# Nanobody swaps against an Alteromonadales DUF4177 domain-containing protein

Target: MSKKIWNVKFIAGNPEIFTAVKIADKSPFTRAAANEAFENLASKGWRVWVEHVDTGERIAESSAEKQYSTQ

Starting nanobody, numbered sequentially: QVQLVESGGGLVQAGDSLRLACAASGITGSIDQMGWFRQAPGKEREYIARINWDDGSAYYADSVKGRYTISRDNAKNTAYLQMNSLKPEDTANYYCAALIKSAGPEYGELDDYWGQGTQVTVSS

Here is the predicted structure of the unmutated complex.
């Protein structure tokens, strides 16, 4: 069994106003599951990354910026 | 559907106090935090204060430190903004905002929600 040592984290809210780093539900993941969660969140426009639970090493990071409601 | 409704605005005189409330309804998950913002005519929207829902820790913009207090009532899904020593410069439309986790998203995604605003007018 692959080890569950990868957190998937994302920025929730409007980063100019609210800044909240959140850990995706079901974290920590195996490498494969983390990549699946990362791709899912990144495809929705979230600022998201994958990092090691102990060291904080980042192995994936989206370049997309979430479109936030201001209305 | 999630709704935020502000109340407590009005016309007051300089030096008065006023308490705003923001009630959230239609929540299927949980509130992460709530905050208050204001916008005066011809100006950009200004952050005022926010409160973390889990531990009640509060943060304030420098422009209102010492005069405003944010608090919450977990049972009522309501945040409050106590505004003391009001000045004409505090005249603005006051908006509530919240970061709320819905029950549906697979990874616990949160969204921001905004109220319609409540007007505060401070006369000299």
């Amino acid at each position: 069994m692959s080890k569950k040592i990868w957190n998937v984290k994302f920025i929730a809210g409007n980063p100019e106003i609210f800044t909240a780093v959140k850990i995706a539900d079901k974290s920590p993941f195996t490498r494969a599951a983390a990549n699946e969660a990362f791709e899912n969140l990144a495809s929705k426009g979230w600022r998201v990354w994958v990092e090691h639970v102990d060291t904080g090493e980042r192995i994936a990071e989206s370049s997309a910026e979430k479109q936030y409601s201001t209305q | 559907q999630v709704q935020l409704v502000e109340s407590g605005g009005g016309l007051v005189q300089a030096g008065d106090s006023l308490r705003l409330a923001c009630a959230a309804s239609g929540i299927t998950g949980s509130i992460d935090q709530m905050g208050w913002f204001r916008q005066a005519p011809g100006k950009e929207r200004e952050y005022i204060a926010r409160i973390n829902w889990d531990d009640g820790s509060a943060y304030y913009a420098d422009s209102v430190k010492g005069r405003y207090t944010i608090s919450r009532d977990n049972a009522k899904n309501t945040a409050y903004l106590q505004m003391n020593s009001l000045k004409p410069e505090d005249t603005a439309n006051y908006y509530c905002a919240a970061l709320i986790k819905s029950a549906g998203p697979e990874y616990g995604e949160l969204d921001d929600y905004w109220g319609q605003g409540t007007q505060v007018t401070v006369s000299s």

All structures and binding effects here are computed predictions, not measurements.

## Variant 1

Problem: What happens to predicted affinity when Tyr107Ser + Asp111Tyr is introduced into the binder?

Solution: It falls sharply, and no reliable pose emerges. In the starting design, which remains the parent sequence, CDR3's Tyr107 packs against target Ala24, Phe29, Ala37, Asn40 and Leu41 and shares a backbone hydrogen bond with target Asp25. Serine is probably too small to substitute, though the swap at Asp111, previously a marginal contact, may contribute.

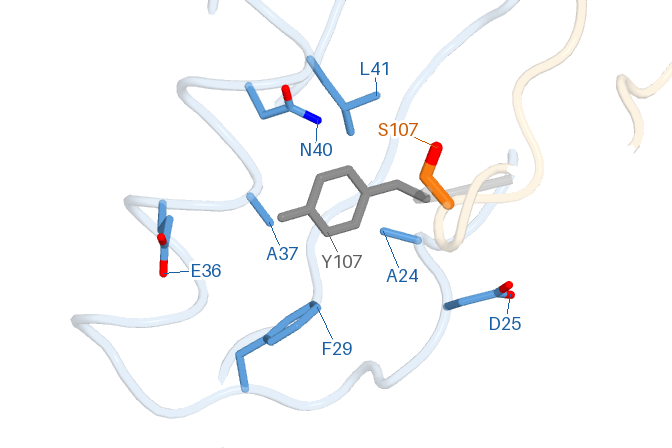
Tyr107Ser near target Phe29, Ala37 and Leu41, with the old side chain gray, the new orange and target residues blue. In every panel, a dashed line is a polar contact in that particular model; a bond that most other predictions lack is treated as absent in the text.

## Variant 2

Problem: Before ordering Leu110Asp + Asp112Asn, should we expect it to hurt binding?

Solution: No, it is predicted to help, and this becomes the parent sequence. In CDR3, Asp110 keeps leucine's packing on target Ala12 and Lys22 and adds a salt bridge to that lysine. Position 112, formerly barely engaged, now packs on target Gly13 and Ile17 and hydrogen-bonds to the target backbone at Asn14 and Phe18. Either swap could account for the gain.

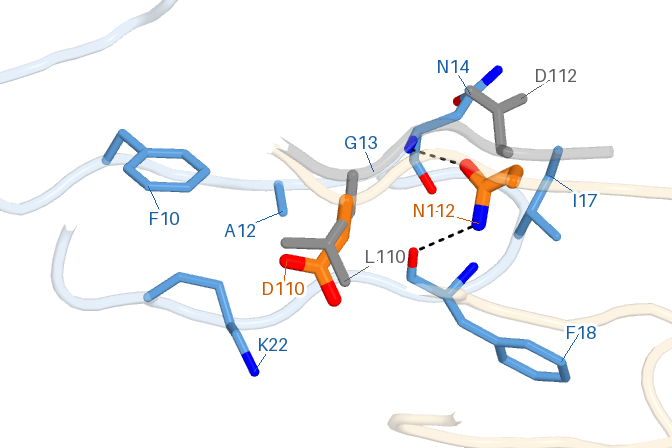
Leu110Asp + Asp112Asn with target Asn14, Phe18 and Lys22.

## Variant 3

Problem: Does modelled binding get worse or better with Tyr107Trp + Asn112Asp?

Solution: Much worse, with no dependable pose. Tryptophan may be too bulky for tyrosine's site, and aspartate lacks the amide that lets asparagine donate hydrogen bonds.

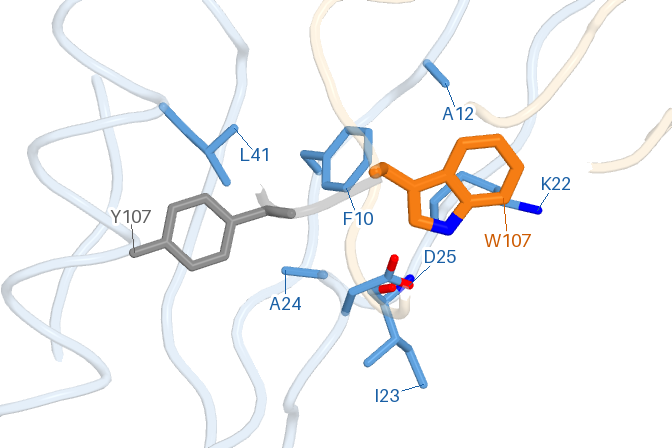
Tyr107Trp laid onto the parent's pose, near target Ala24, Asp25 and Leu41.

## Variant 4

Problem: Characterise the predicted binding outcome of Asp110Val.

Solution: Impaired binding. Valine packs on target Phe10 and Ala12 but gives up the salt bridge to target Lys22, suggesting that charge matters more here than hydrophobic contact.

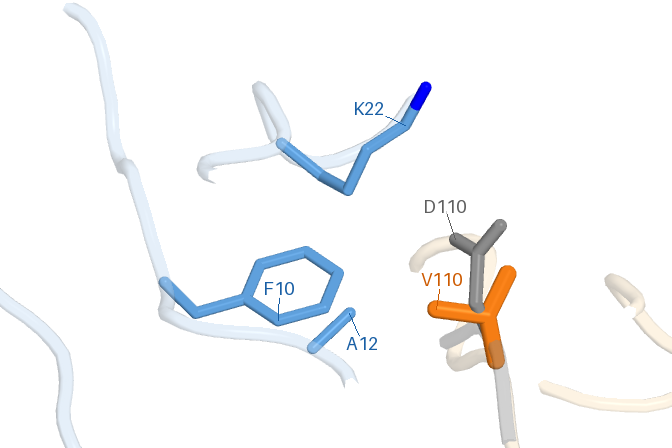
Asp110Val with target Phe10, Ala12 and Lys22.

## Variant 5

Problem: Is Ala97Tyr + Tyr107Met predicted to bind less well than the parent sequence?

Solution: Yes, far less well, and its placement is uncertain. CDR3's Ala97 lies against target Phe18, where a ring may not fit, while flexible methionine may poorly replace Tyr107's flat surface.

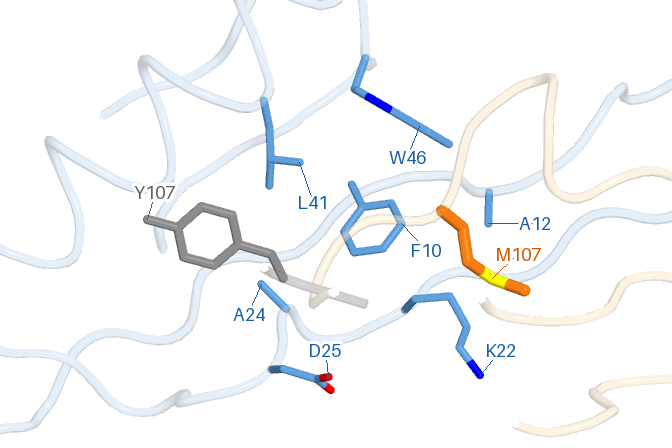
Tyr107Met laid onto the parent's pose, near target Ala24, Asp25 and Leu41.

## Variant 6

Problem: How does predicted affinity respond to Asp32Glu + Tyr107Ile?

Solution: It drops steeply. CDR1's Glu32 preserves the salt bridge to target Lys22, so suspicion falls on Ile107, which touches target Phe10, Ala24 and Leu41 but loses tyrosine's other contacts. Binder Lys101 and Glu106 also lose their salt bridges to target Asp25 and Lys26.

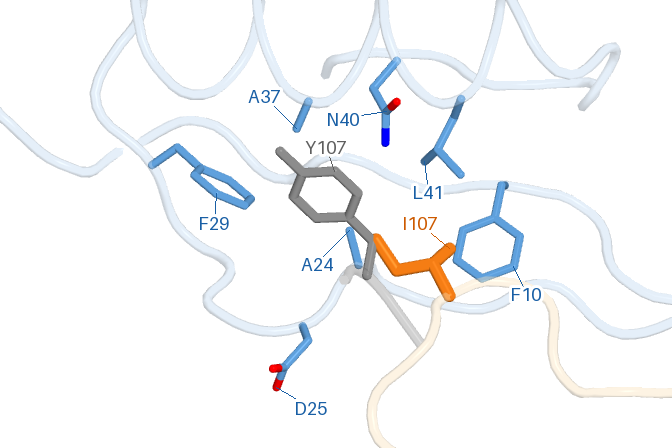
Tyr107Ile with target Phe10, Ala24, Phe29 and Leu41.

## Variant 7

Problem: Before ordering Tyr107Thr, should we expect it to hurt binding?

Solution: Yes, predicted binding suffers. Threonine only grazes target Lys44, and the binder shifts, trading some old polar contacts for new ones. This lone swap suggests that tyrosine anchors the pose.

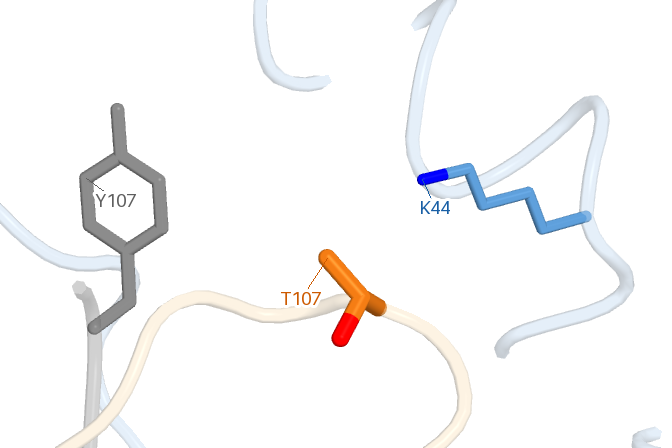
Tyr107Thr near target Lys44, with the old binder laid onto the new pose.

## Variant 8

Problem: Does modelled binding get worse or better with Ala97Ile + Glu109Leu?

Solution: Far worse, with no settled pose. CDR3's Glu109 packs on target Leu41 and Trp46 and pairs with target Lys44, a salt bridge leucine cannot make. Ile97 may also crowd target Phe18.

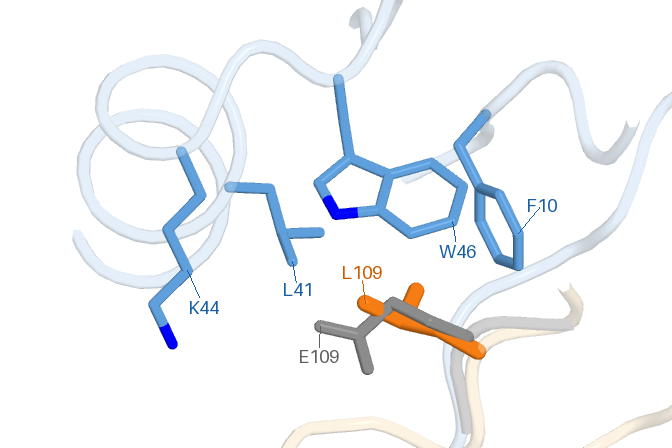
Glu109Leu with target Leu41, Lys44 and Trp46.

## Variant 9

Problem: Characterise the predicted binding outcome of Gln33Trp + Asn112Thr.

Solution: Severely impaired binding, without a trustworthy pose. Both swaps remove amides from residues that hydrogen-bond to the target backbone: CDR1's Gln33 at Thr19, and Asn112 at Asn14 and Phe18. Either loss could matter.

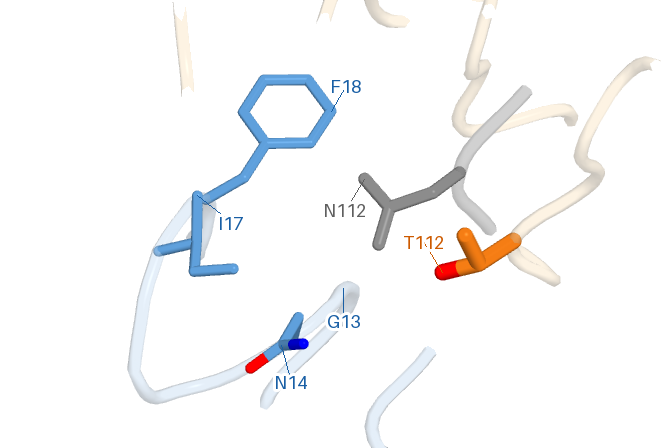
Asn112Thr with target Asn14, Ile17 and Phe18.

## Variant 10

Problem: Is Ser102Ile + Ala103Asp predicted to bind less well than the parent sequence?

Solution: No, it is predicted to bind better and becomes the parent sequence. Neither CDR3 position touches the target consistently, before or after. Binder Glu109 gains a hydrogen bond to target Trp46 while some packing elsewhere disappears, so the contacts offer no clear explanation.

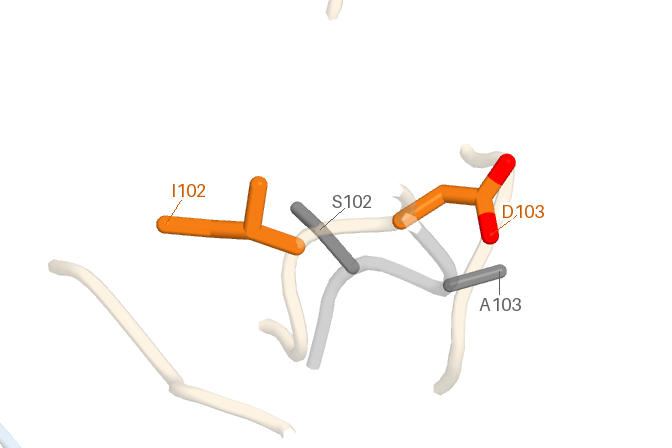
Ser102Ile + Ala103Asp, with no target residue close enough to draw.

## Variant 11

Problem: What happens to predicted affinity when Ala97Tyr is introduced?

Solution: It falls sharply. Tyrosine still touches target Phe18, but binder Tyr47 loses that residue, and binder Gln33 and Leu99 lose target Thr19. Despite gains elsewhere, the added bulk seems to disturb the fit around this target loop.

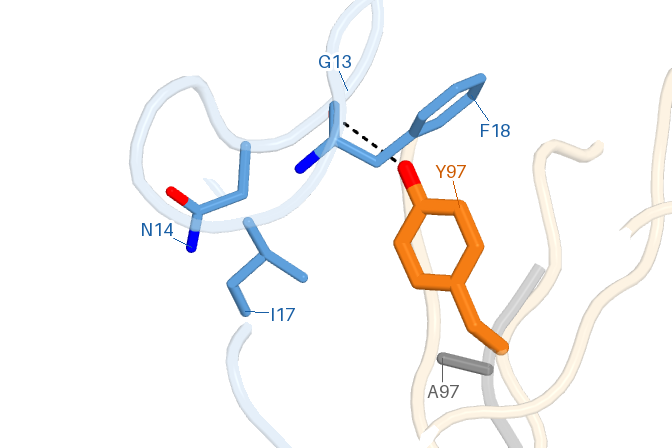
Ala97Tyr with target Ile17 and Phe18.

## Variant 12

Problem: Before ordering Asp110Gln + Asn112Asp, should we expect it to hurt binding?

Solution: Yes, predicted binding suffers. Neutral Gln110 keeps the packing but not the salt bridge to target Lys22. Asp112 turns from target Asn14 and Phe18 to hydrogen-bond with target Ser69, and binder Phe37, Tyr47 and Arg50 all lose Phe18. The swaps' separate shares are unknown.

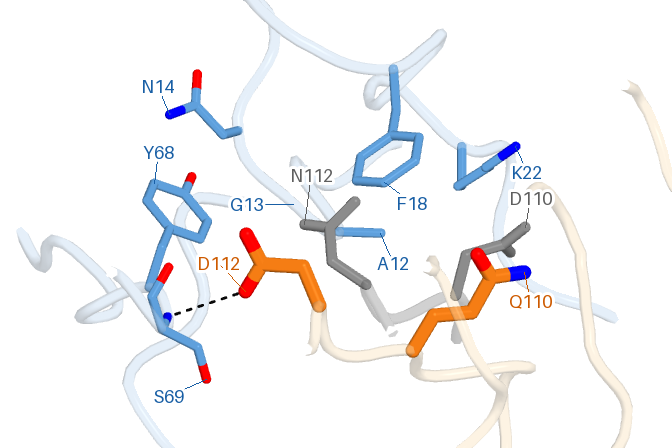
Asp110Gln + Asn112Asp with target Asn14, Phe18, Lys22 and Ser69.

## Variant 13

Problem: Does modelled binding get worse or better with Arg50Ile + Leu99Ser?

Solution: Much worse. CDR2's position 50 still packs on target Phe18. In CDR3, Leu99 covers target Phe18, Thr19 and Ala20, whereas serine reaches only Phe18. That reduced coverage is a plausible cause, though Ile50 may contribute.

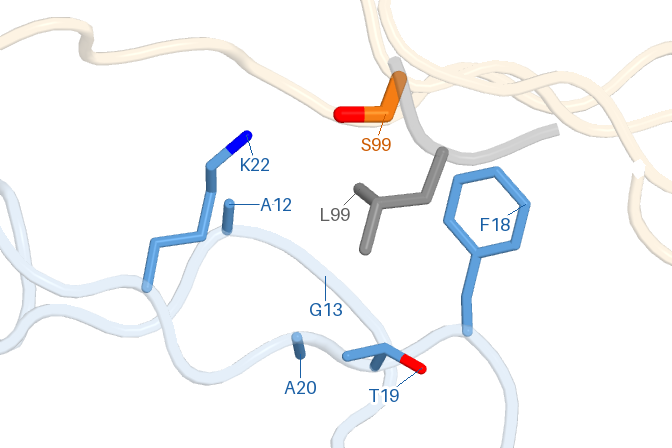
Leu99Ser with target Phe18, Thr19 and Ala20.

## Variant 14

Problem: Characterise the predicted binding outcome of Tyr107Phe + Asp110Phe.

Solution: Impaired binding. Of tyrosine's target contacts, Phe107 keeps only Leu41, hinting that a ring alone is insufficient. However, Phe110 also forfeits the salt bridge to target Lys22 while adding packing on target Phe10, so the missing hydroxyl cannot be singled out.

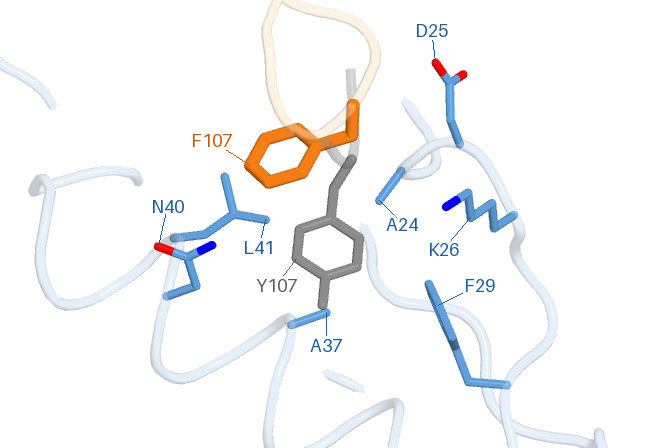
Tyr107Phe with target Asp25, Phe29, Asn40 and Leu41.

## Variant 15

Problem: Is Asn112Ser predicted to bind less well than the parent sequence?

Solution: Yes, far less well. Serine barely brushes the target and loses both hydrogen bonds to its backbone at Asn14 and Phe18. This single swap points to the value of asparagine's reach and amide.

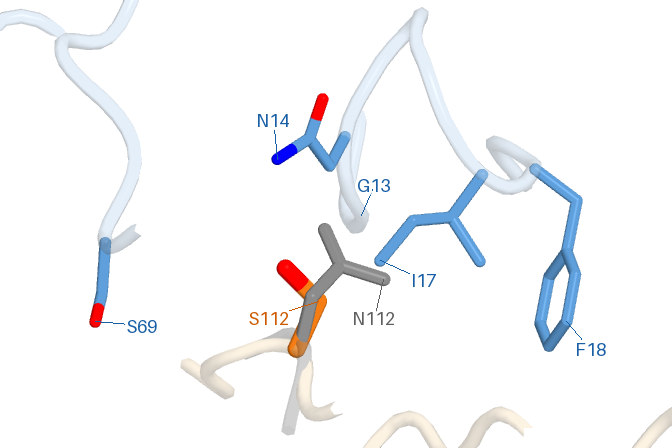
Asn112Ser with target Asn14, Ile17 and Phe18.

## Variant 16

Problem: How does predicted affinity respond to Glu106Tyr + Tyr107Ile?

Solution: It drops steeply. CDR3's position 106 exchanges a salt bridge with target Lys26 for packing on target Ala37. Ile107 touches target Ala24, Asp25 and Leu41 but loses the backbone hydrogen bond. A tyrosine next door apparently cannot compensate.

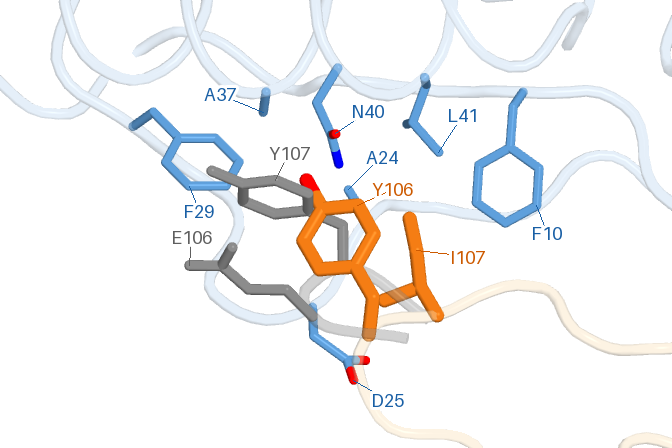
Glu106Tyr + Tyr107Ile with target Asp25, Ala37 and Leu41.

## Variant 17

Problem: Before ordering Asp110Glu, should we expect it to hurt binding?

Solution: No, it is predicted to help, and this becomes the parent sequence. Glutamate keeps the salt bridge to target Lys22 and leaves target Ala12, which binder Leu99 now contacts. Binder Tyr107 regains target Ala24, though Glu109 loses its hydrogen bond to target Trp46. The longer acid may reach the lysine more comfortably.

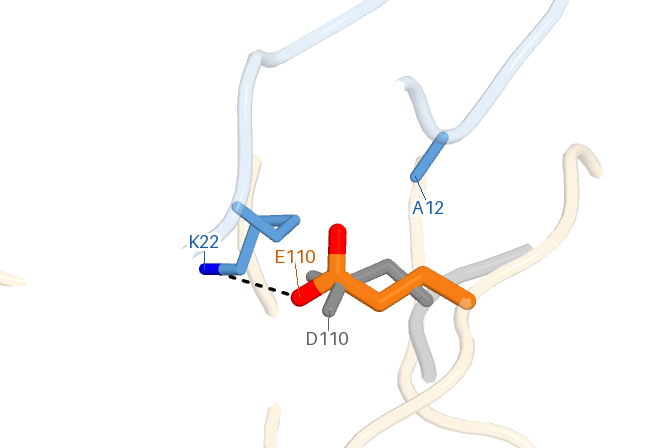
Asp110Glu with target Ala12 and Lys22.

## Variant 18

Problem: Does modelled binding get worse or better with Tyr107Ala + Gly108Val?

Solution: Far worse. Ala107 only skims target Asp25. Unlike the barely engaged glycine, Val108 packs on target Phe10, Leu41 and Trp46, but binder Glu109 loses its packing and salt bridge. Valine may displace its neighbour, compounding the loss of tyrosine.

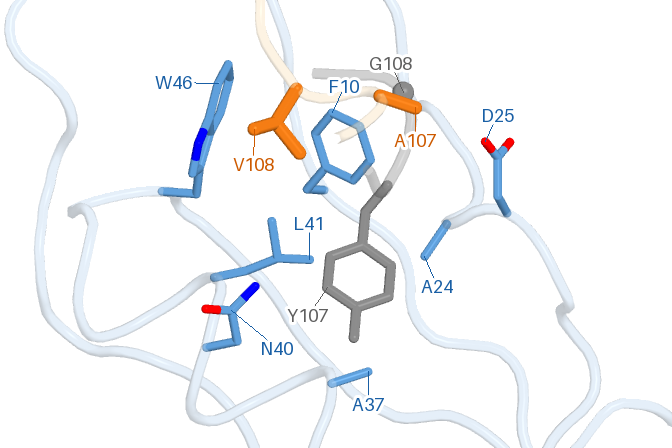
Tyr107Ala + Gly108Val with target Phe10, Asp25, Leu41 and Trp46.

## Variant 19

Problem: Characterise the predicted binding outcome of Tyr107Ile + Gly108Ala.

Solution: Severely impaired binding. Ile107 retains only target Leu41, which binder Glu109 no longer touches. Ala108's packing on target Phe10 seems too little to offset this.

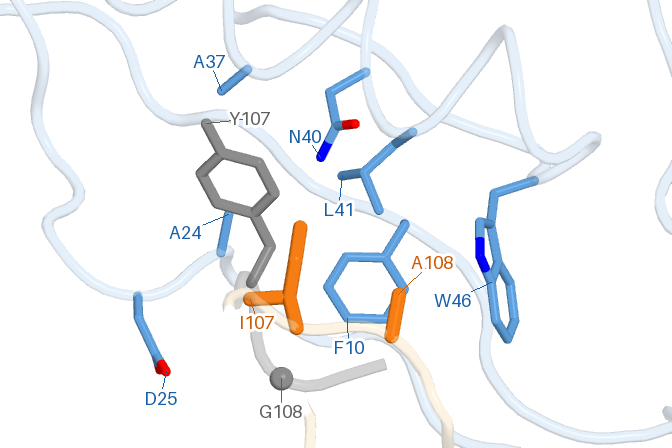
Tyr107Ile + Gly108Ala with target Phe10 and Leu41.

## What the target wants

The best design is variant 17, carrying Ser102Ile + Ala103Asp + Leu110Glu + Asp112Asn. It has a confidently modelled interface and is predicted to bind far better than the start.

Final nanobody: QVQLVESGGGLVQAGDSLRLACAASGITGSIDQMGWFRQAPGKEREYIARINWDDGSAYYADSVKGRYTISRDNAKNTAYLQMNSLKPEDTANYYCAALIKIDGPEYGEEDNYWGQGTQVTVSS

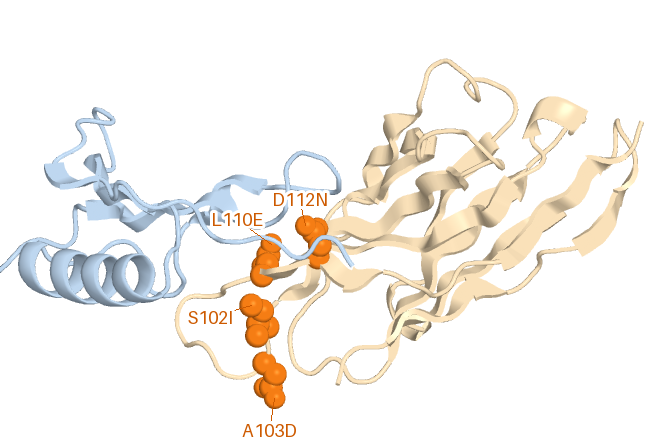
The final complex, with the target pale blue, the binder pale orange and side chains that differ from the start as orange spheres.

The predictions favor tyrosine at binder position 107, against target Ala24, Phe29, Ala37, Asn40 and Leu41. Every variant replacing it fares worse, although only threonine is tried alone.

Around the target loop bearing Ile17 and Phe18, they favor a small residue at binder 97 and asparagine at 112 to hydrogen-bond with the backbone. Binder Phe37, Tyr47, Arg50, Leu99 and Trp114 supply packing there, and Gln33 adds a hydrogen bond.

They also favor an acid at binder 110, preferably glutamate, facing target Lys22. The modelled interface retains further salt bridges from binder Asp32, Lys101, Glu106 and Glu109 to target Lys22, Asp25, Lys26 and Lys44, respectively, though no single swap tests them. Binder Ile102 and Asp103 are favored as a pair, for unclear reasons.

The predictions argue against replacing Tyr107, adding bulk at 97, removing the amide at 112, or trading the charge at 110 for hydrophobic contact.